# Reshaping a minibinder against a CopG family regulator

The target was a CopG family transcriptional regulator from Actinomycetes, or possibly one domain of it.

Target sequence: MSPTPRSVRFEDAVLDKLAKFVMEHPGLSVSAAVNLLITEALRMEEHPGVLFRTGPSGRRAVVTGGPDVWEVIRAIRATRAAEPDATADEIVTMTAEYSGLPSHQVRAAIRYWSDYPDEIDTQIAAAEGAAQKAEERWRREQGLLAS

Starting binder, 72 residues: LKELLPVILKKKDELYEIYKEILKEIRKNLPAGSSEQVWKLAKAWKDISEGNDKLRAAYVKVRRIVKEEEAQ

Modelled complex:
């Protein structure tokens, strides 16, 4: 089902900035860029401790003044693995201490993940799989080249 | 005992610097296409990441002992 078109009048200064954004993100249509930027702005209203940045792997949620949200969630999981019997509050405190972050940044990341778990879990899985993907690529090359 | 916690955190910061340097080297080699060097660097990066997980585990264990002493 396609969304209903809407007519919107943009001020010239906004259009100039939008055009620049589209140029800097190859493969992104104007329509997709508007939807992306509005979605991120609305998510920031719901999650005031989170913003969005473009990185090597695309757009990602970032704790304001801190690391990427996926990095915090991965750190939480590592902390839970190291201390399975710790309470939720203890996990937040230990994660914050070891990571050098205020606890409110850890909690902001948790709340964002709670609303968008598939997005964040995909980023974690991609990061954790990078070494294995590099090994698989090398092994395929060696297999082809070995007569 | 309590003084071990900042020592561990200092070592974590040093380990994290190595982690970042390896990641920079991986990025430099990806466009060049040397799959063997990228693979070897990715393996080292994974080992550093696992070392950080072990250092985290040591931190949380020492921290628990400190907190148990403070509750006495």
């Amino acid at each position: 089902m396609s969304p209903t078109p809407r007519s919107v009048r943009f001020e010239d200064a906004v259009l100039d900035k939008l055009a620049k954004f589209v140029m800097e993100h190859p493969g992104l249509s104007v329509s997709a860029a508007v939807n992306l930027l509005i979605t991120e702005a609305l998510r920031m209203e719901e999650h005031p401790g989170v913003l969005f940045r473009t990185g090597p792997s695309g757009r990602r949620a970032v704790v304001t003044g801190g690391p990427d949200v996926w990095e915090v969630i991965r750190a939480i999981r590592a902390t839970r693995a190291a201390e399975p019997d710790a309470t939720a509050d203890e996990i937040v405190t230990m994660t914050a201490e070891y990571s050098g972050l205020p606890s409110h940044q850890v909690r902001a990341a948790i709340r964002y993940w709670s609303d968008y778990p598939d997005e964040i879990d995909t980023q974690i899985a991609a990061a954790e799989g990078a070494a294995q993907k590099a090994e698989e690529r090398w092994r395929r090359e060696q297999g082809l080249l070995a007569s | 005992l309590k003084e071990l916690l900042p020592v561990i955190l200092k070592k974590k910061d040093e380990l994290y610097e190595i982690y970042k340097e390896i990641l920079k080297e991986i990025r430099k080699n990806l466009p060049a296409g040397s799959s063997e060097q990228v693979w070897k660097l990715a393996k080292a990066w994974k080992d550093i990441s696992e070392g950080n997980d072990k250092l985290r585990a040591a931190y949380v264990k020492v921290r628990r002992i400190v907190k148990e002493e403070e509750a006495q």

The site was largely helical. The binder's second helix ran from target W138, past R74 and Y98, to E83, while its first helix also met target Y98. Nothing was assayed: all structures and binding effects were predicted by a model. Each design made one change to the baseline, meaning the best binder so far.

## Design 1: K12V

In the prediction, K12V made the binder far less sticky toward the target. The lysine, in the first helix, had rested against target Y98 and hydrogen-bonded to its backbone. Valine's short side chain cannot make that bond, a possible reason why no reliable binding arrangement emerged.

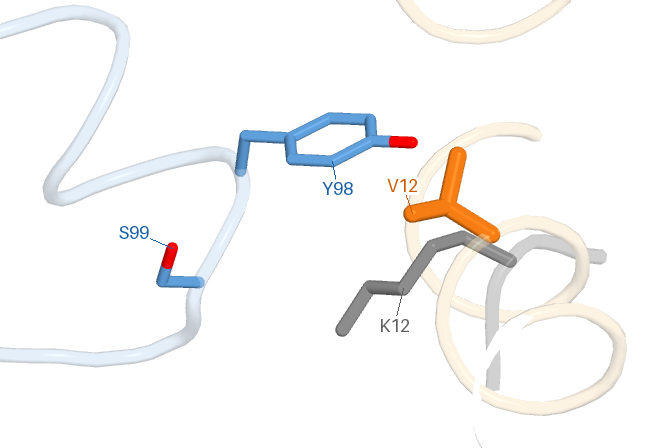
K12V near target Y98 and S99, with the old side chain gray, the new one orange and target residues blue. The close-ups each come from a single predicted structure, whose polar contacts are dashed; only those that persist from model to model count as bonds in the text.

## Design 2: R56G

With R56G, predicted affinity fell steeply. This second-helix arginine had lain across target A75, A78, T79 and Y98, with a backbone hydrogen bond to Y98. Glycine has no side chain to cover that surface, and the binder could not be placed with confidence.

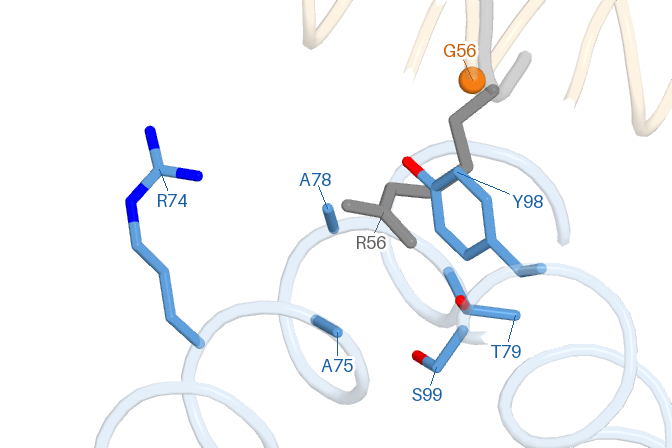
R56G beside target R74, A75, A78, T79 and Y98.

## Design 3: L9G

The takeaway for L9G was that modelled binding deteriorated. The first-helix leucine had leaned on target Y98, whereas glycine made no lasting contact. The binder shifted, gaining hydrogen bonds to target E71 and R74 but losing those from its own N52 to Y98.

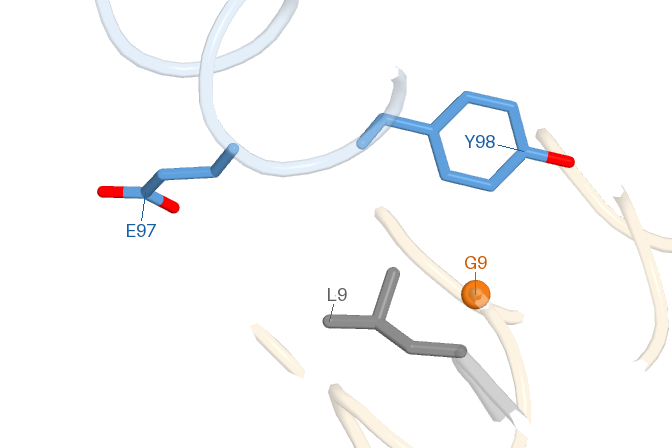
L9G near target E97 and Y98.

## Design 4: Y59K

Y59K left the binder's predicted hold much looser than the baseline's. The second-helix tyrosine had hydrogen-bonded to target E97 and pressed against E97 and Y98. Lysine could in principle pair with glutamate, yet no dependable complex formed, suggesting that charge could not replace the ring.

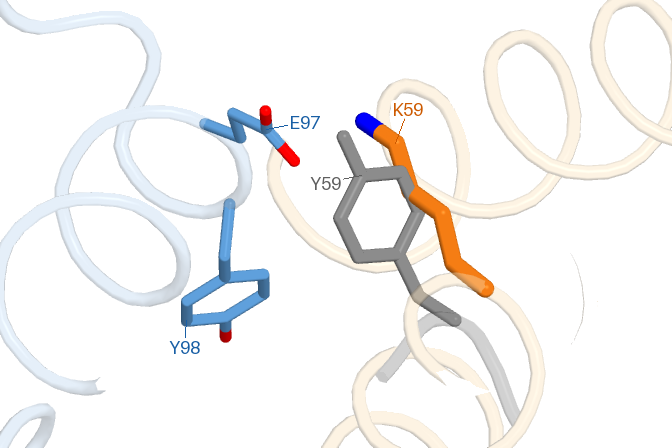
Y59K beside target E97 and Y98.

## Design 5: E36F

The model said E36F left the interface about as strong, so the change was not kept. The glutamate, early in the second helix, had sat against target W138. Phenylalanine only grazed it: neighbouring aromatic rings do not necessarily stack.

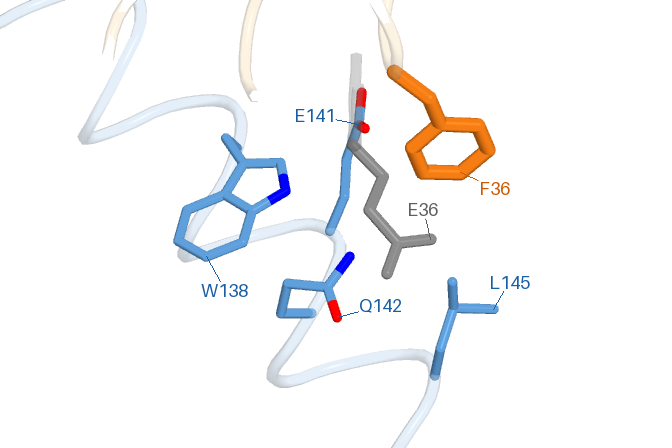
E36F near target W138 and E141.

## Design 6: R56V

R56V rendered the binder much less sticky in the model. Valine still touched target A78, T79 and Y98, but lost A75 and the backbone hydrogen bond to Y98. Binder N52 also lost its hydrogen bonds to Y98, and new contacts from the first helix apparently could not compensate.

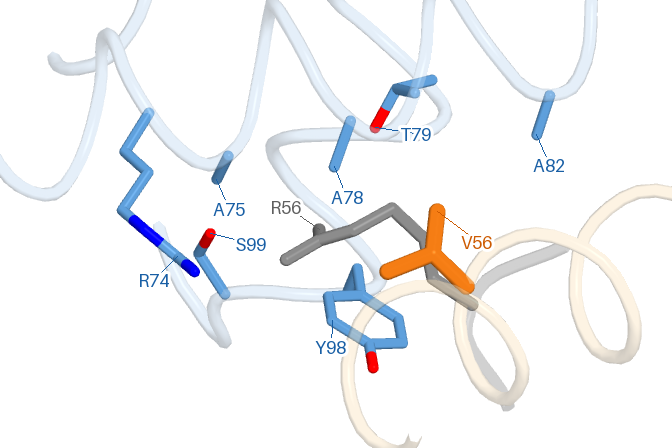
R56V among target A75, A78, T79 and Y98.

## Design 7: W39D

Where W39D was made, computed affinity dropped. The second-helix tryptophan had covered target A134, E135 and W138. Aspartate kept A134 and formed a salt bridge with target R137, but binder S35 and E36 let go of W138. The new charge pairing seemed a poor trade for broad packing.

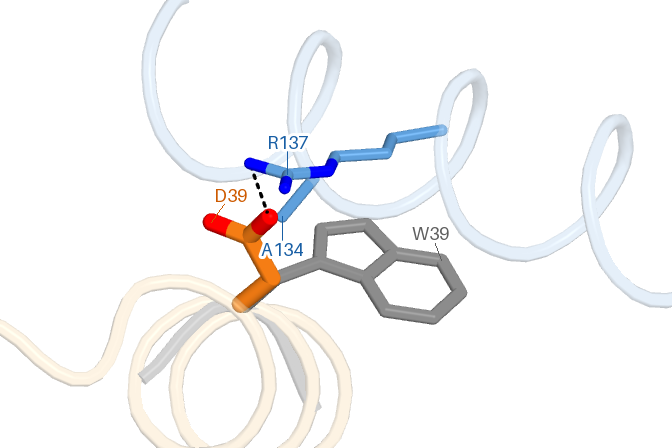
W39D near target A134 and R137, with the old binder overlaid on the new pose.

## Design 8: L9W

For L9W, the predicted result was poorer binding. Like leucine, tryptophan touched target Y98, and it added contact with G100 and hydrogen bonds to the E97 and Y98 backbone. However, binder N52 lost its backbone hydrogen bond to Y98, and binder S35 and W39 lost some packing. Accommodating the larger ring may have unsettled the rest.

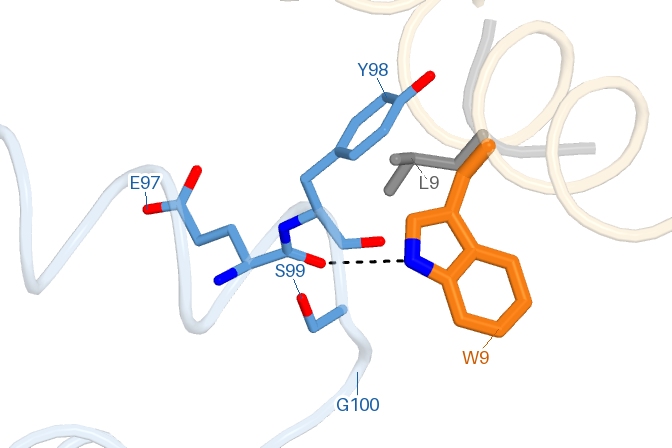
L9W beside target E97, Y98 and G100.

## Design 9: R27F

R27F loosened the modelled hold relative to the baseline. The first-helix arginine had no stable partner, while phenylalanine settled against target P56, S57, A126, A127 and A130. Meanwhile, binder D53 lost its salt bridge to target R74, which may have outweighed the gains.

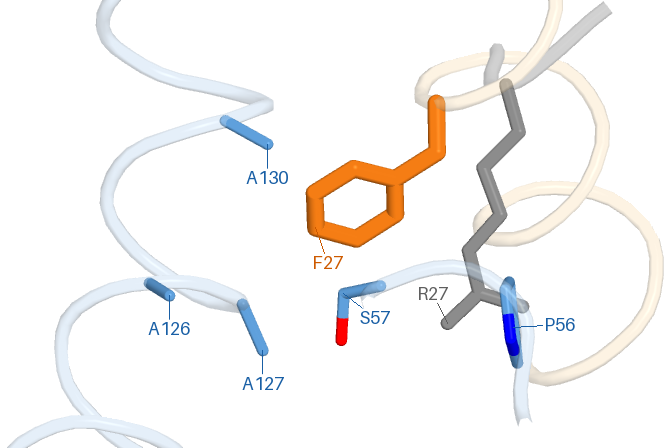
R27F near target P56, S57, A127 and A130, with the old binder overlaid on the new pose.

## Design 10: S49T

According to the model, S49T strengthened the interface, and this design became the baseline. The second-helix serine had made no persistent contact, and threonine merely brushed target R74, but binder W45 now rested on target A127. The added methyl group may have helped indirectly by adjusting local packing.

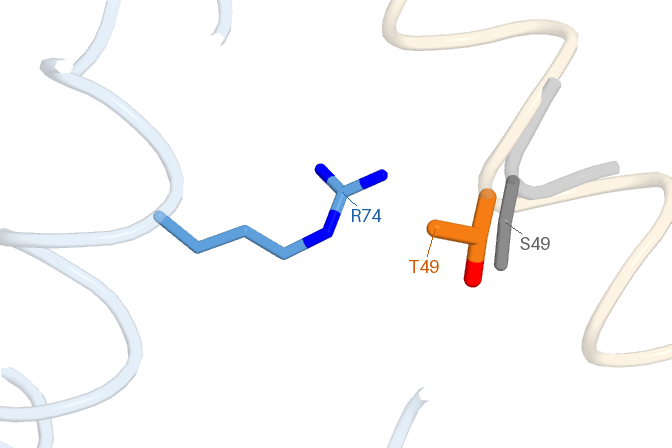
S49T beside target R74.

## Design 11: L23K

L23K made the binder stickier in the prediction and joined S49T in the baseline. The first-helix leucine had not engaged the target steadily. Lysine formed salt bridges with target D68 and E71, so the gain probably came from bringing a long, positive side chain to an acidic patch.

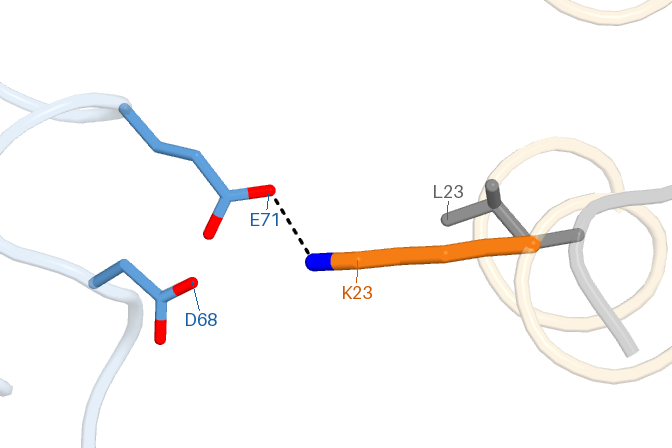
L23K beside target D68 and E71.

## Design 12: R27F

When R27F was made on the updated baseline, predicted affinity was roughly preserved, and the change was not adopted. Binder R27 now touched target P56 but lay near the likewise positive target R60. Phenylalanine kept the proline contact and removed that charge, without clear benefit. The same change had hurt earlier, so context mattered.

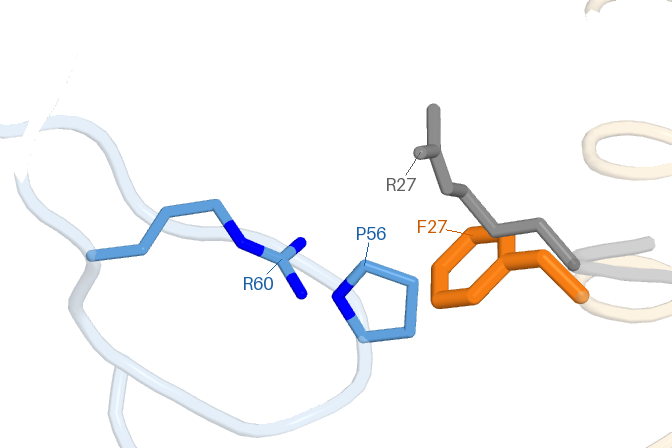
R27F near target P56 and R60.

## Design 13: K12Y

The verdict on K12Y was that computed binding deteriorated sharply. Tyrosine lay against target Y98 and S99 but lacked lysine's hydrogen bond to the Y98 backbone. Together with K12V, this suggested that packing alone was insufficient here.

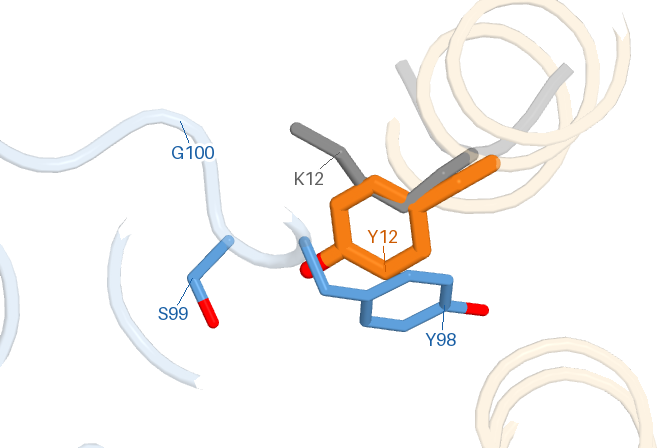
K12Y beside target Y98, S99 and G100.

## Design 14: W45H

W45H left the expected hold much as it was, and the baseline stood. The second-helix tryptophan had contacted target W70 and A127, while the smaller histidine held neither. Those contacts thus seemed dispensable, which cast doubt on W45 as the explanation for the S49T gain.

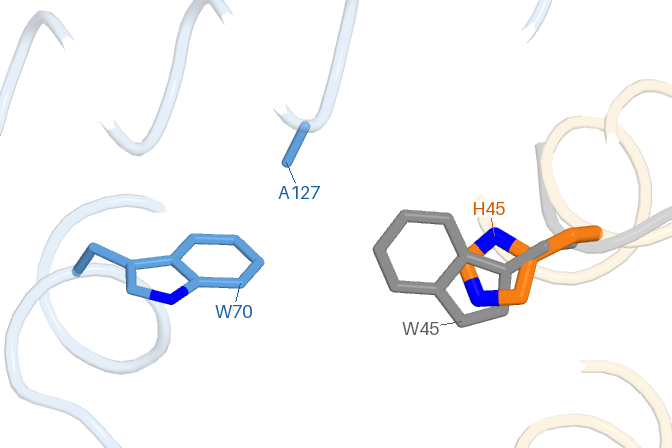
W45H near target W70 and A127.

## Design 15: R64Y

The model indicated that R64Y weakened the interface. Late in the second helix, arginine had formed salt bridges with target E83 and E90. Neutral tyrosine instead leaned on target E83 and A86. Binder K67 picked up E90, apparently without making good the loss.

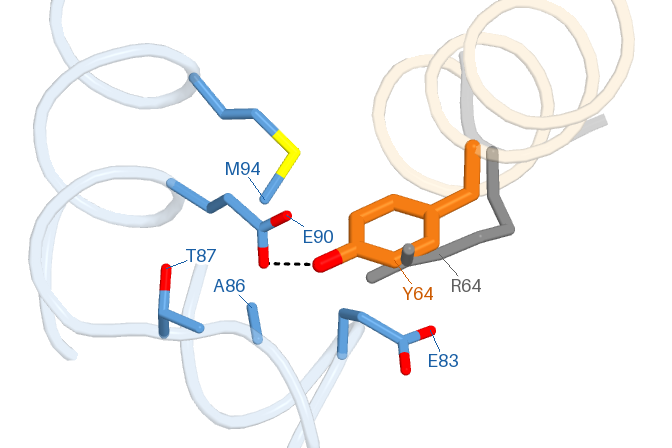
R64Y near target E83, A86 and E90.

## Design 16: R27Y

R27Y was predicted to make the binder neither clearly more nor less sticky, and was set aside. Tyrosine touched target P56, as arginine and phenylalanine had. On this baseline, several large side chains seemed to serve equally.

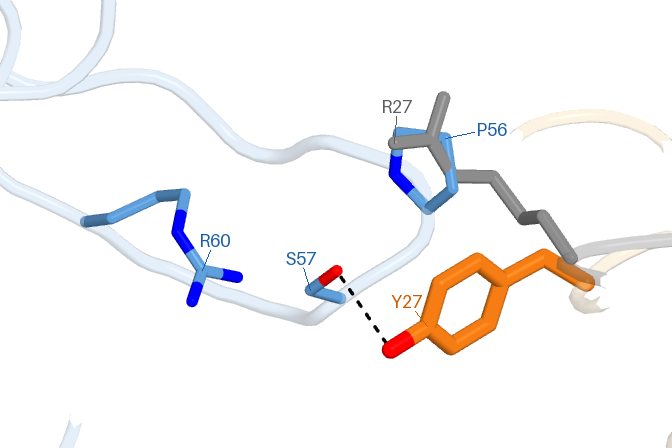
R27Y near target P56, S57 and R60.

## Design 17: R56D

With R56D, modelled affinity plunged, and no trustworthy placement was found. Arginine had sat close to the positive target R74, so a negative charge might look attractive. Aspartate, however, was probably too short and polar to replace the packing across target A75, A78, T79 and Y98.

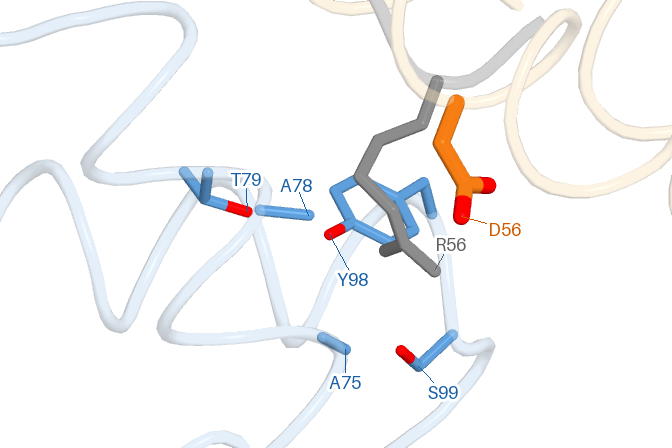
R56D among target A75, A78, T79 and Y98.

## Design 18: I8L

The upshot of I8L was that predicted binding held about steady, so isoleucine stayed. Neither side chain at this first-helix position made sustained contact with the target, and both are similarly hydrophobic.

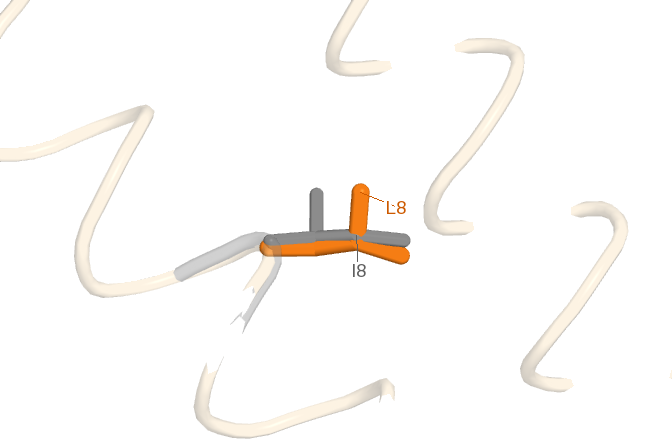
I8L, with no target residue near enough to be drawn.

## Design 19: R56Y

R56Y left the computed hold far looser than the baseline's, with the binder's position uncertain. Tyrosine offered bulk, but its rigid ring presumably could not follow arginine's path between target A75 and Y98. With glycine, valine and aspartate also faring badly, the fit appeared specific to a long, flexible side chain.

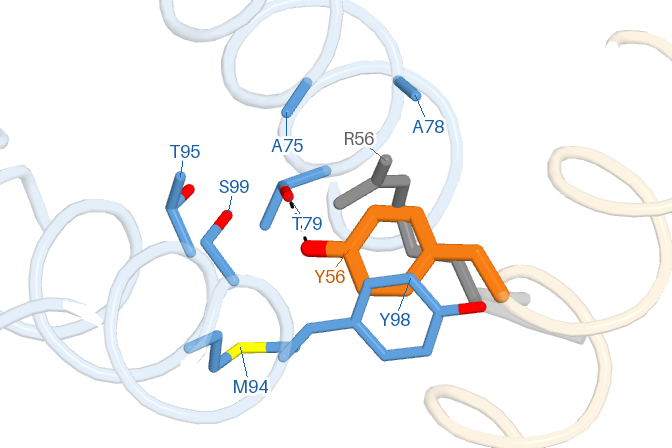
R56Y among target A75, A78, T79, M94 and Y98.

## The best design and what the target wanted

The best design carried S49T and L23K. It was predicted to bind far better than the start, with a confidently modelled interface.

Final sequence: LKELLPVILKKKDELYEIYKEIKKEIRKNLPAGSSEQVWKLAKAWKDITEGNDKLRAAYVKVRRIVKEEEAQ

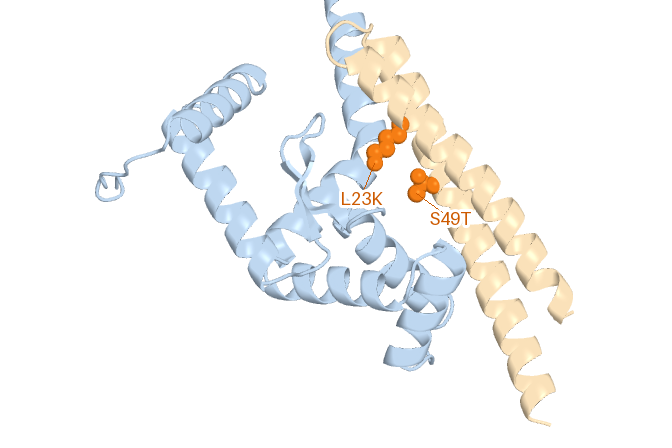
The final complex, with the target pale blue, the binder pale orange and the S49T and L23K side chains as orange spheres.

The predictions favored a binder that surrounded target Y98: leucine at binder position 9 for packing, lysine at 12 to reach the backbone, arginine at 56 to span the adjoining surface and tyrosine at 59 to engage target E97 too. Several weaker designs also lost hydrogen bonding from binder N52 to Y98.

Farther out, they favored positive side chains facing acidic patches, with binder K23 at target D68 and E71, and binder R64 at target E83 and E90. Binder position 39 did better with tryptophan than aspartate, and 49 with threonine than serine, though the contacts left the latter unexplained. Binder positions 8, 36 and 45 tolerated the changes tried, as did 27 on the later baseline.

The predictions argued against shrinking the side chains around target Y98, introducing new rings there, or gaining local contacts at the expense of established ones elsewhere.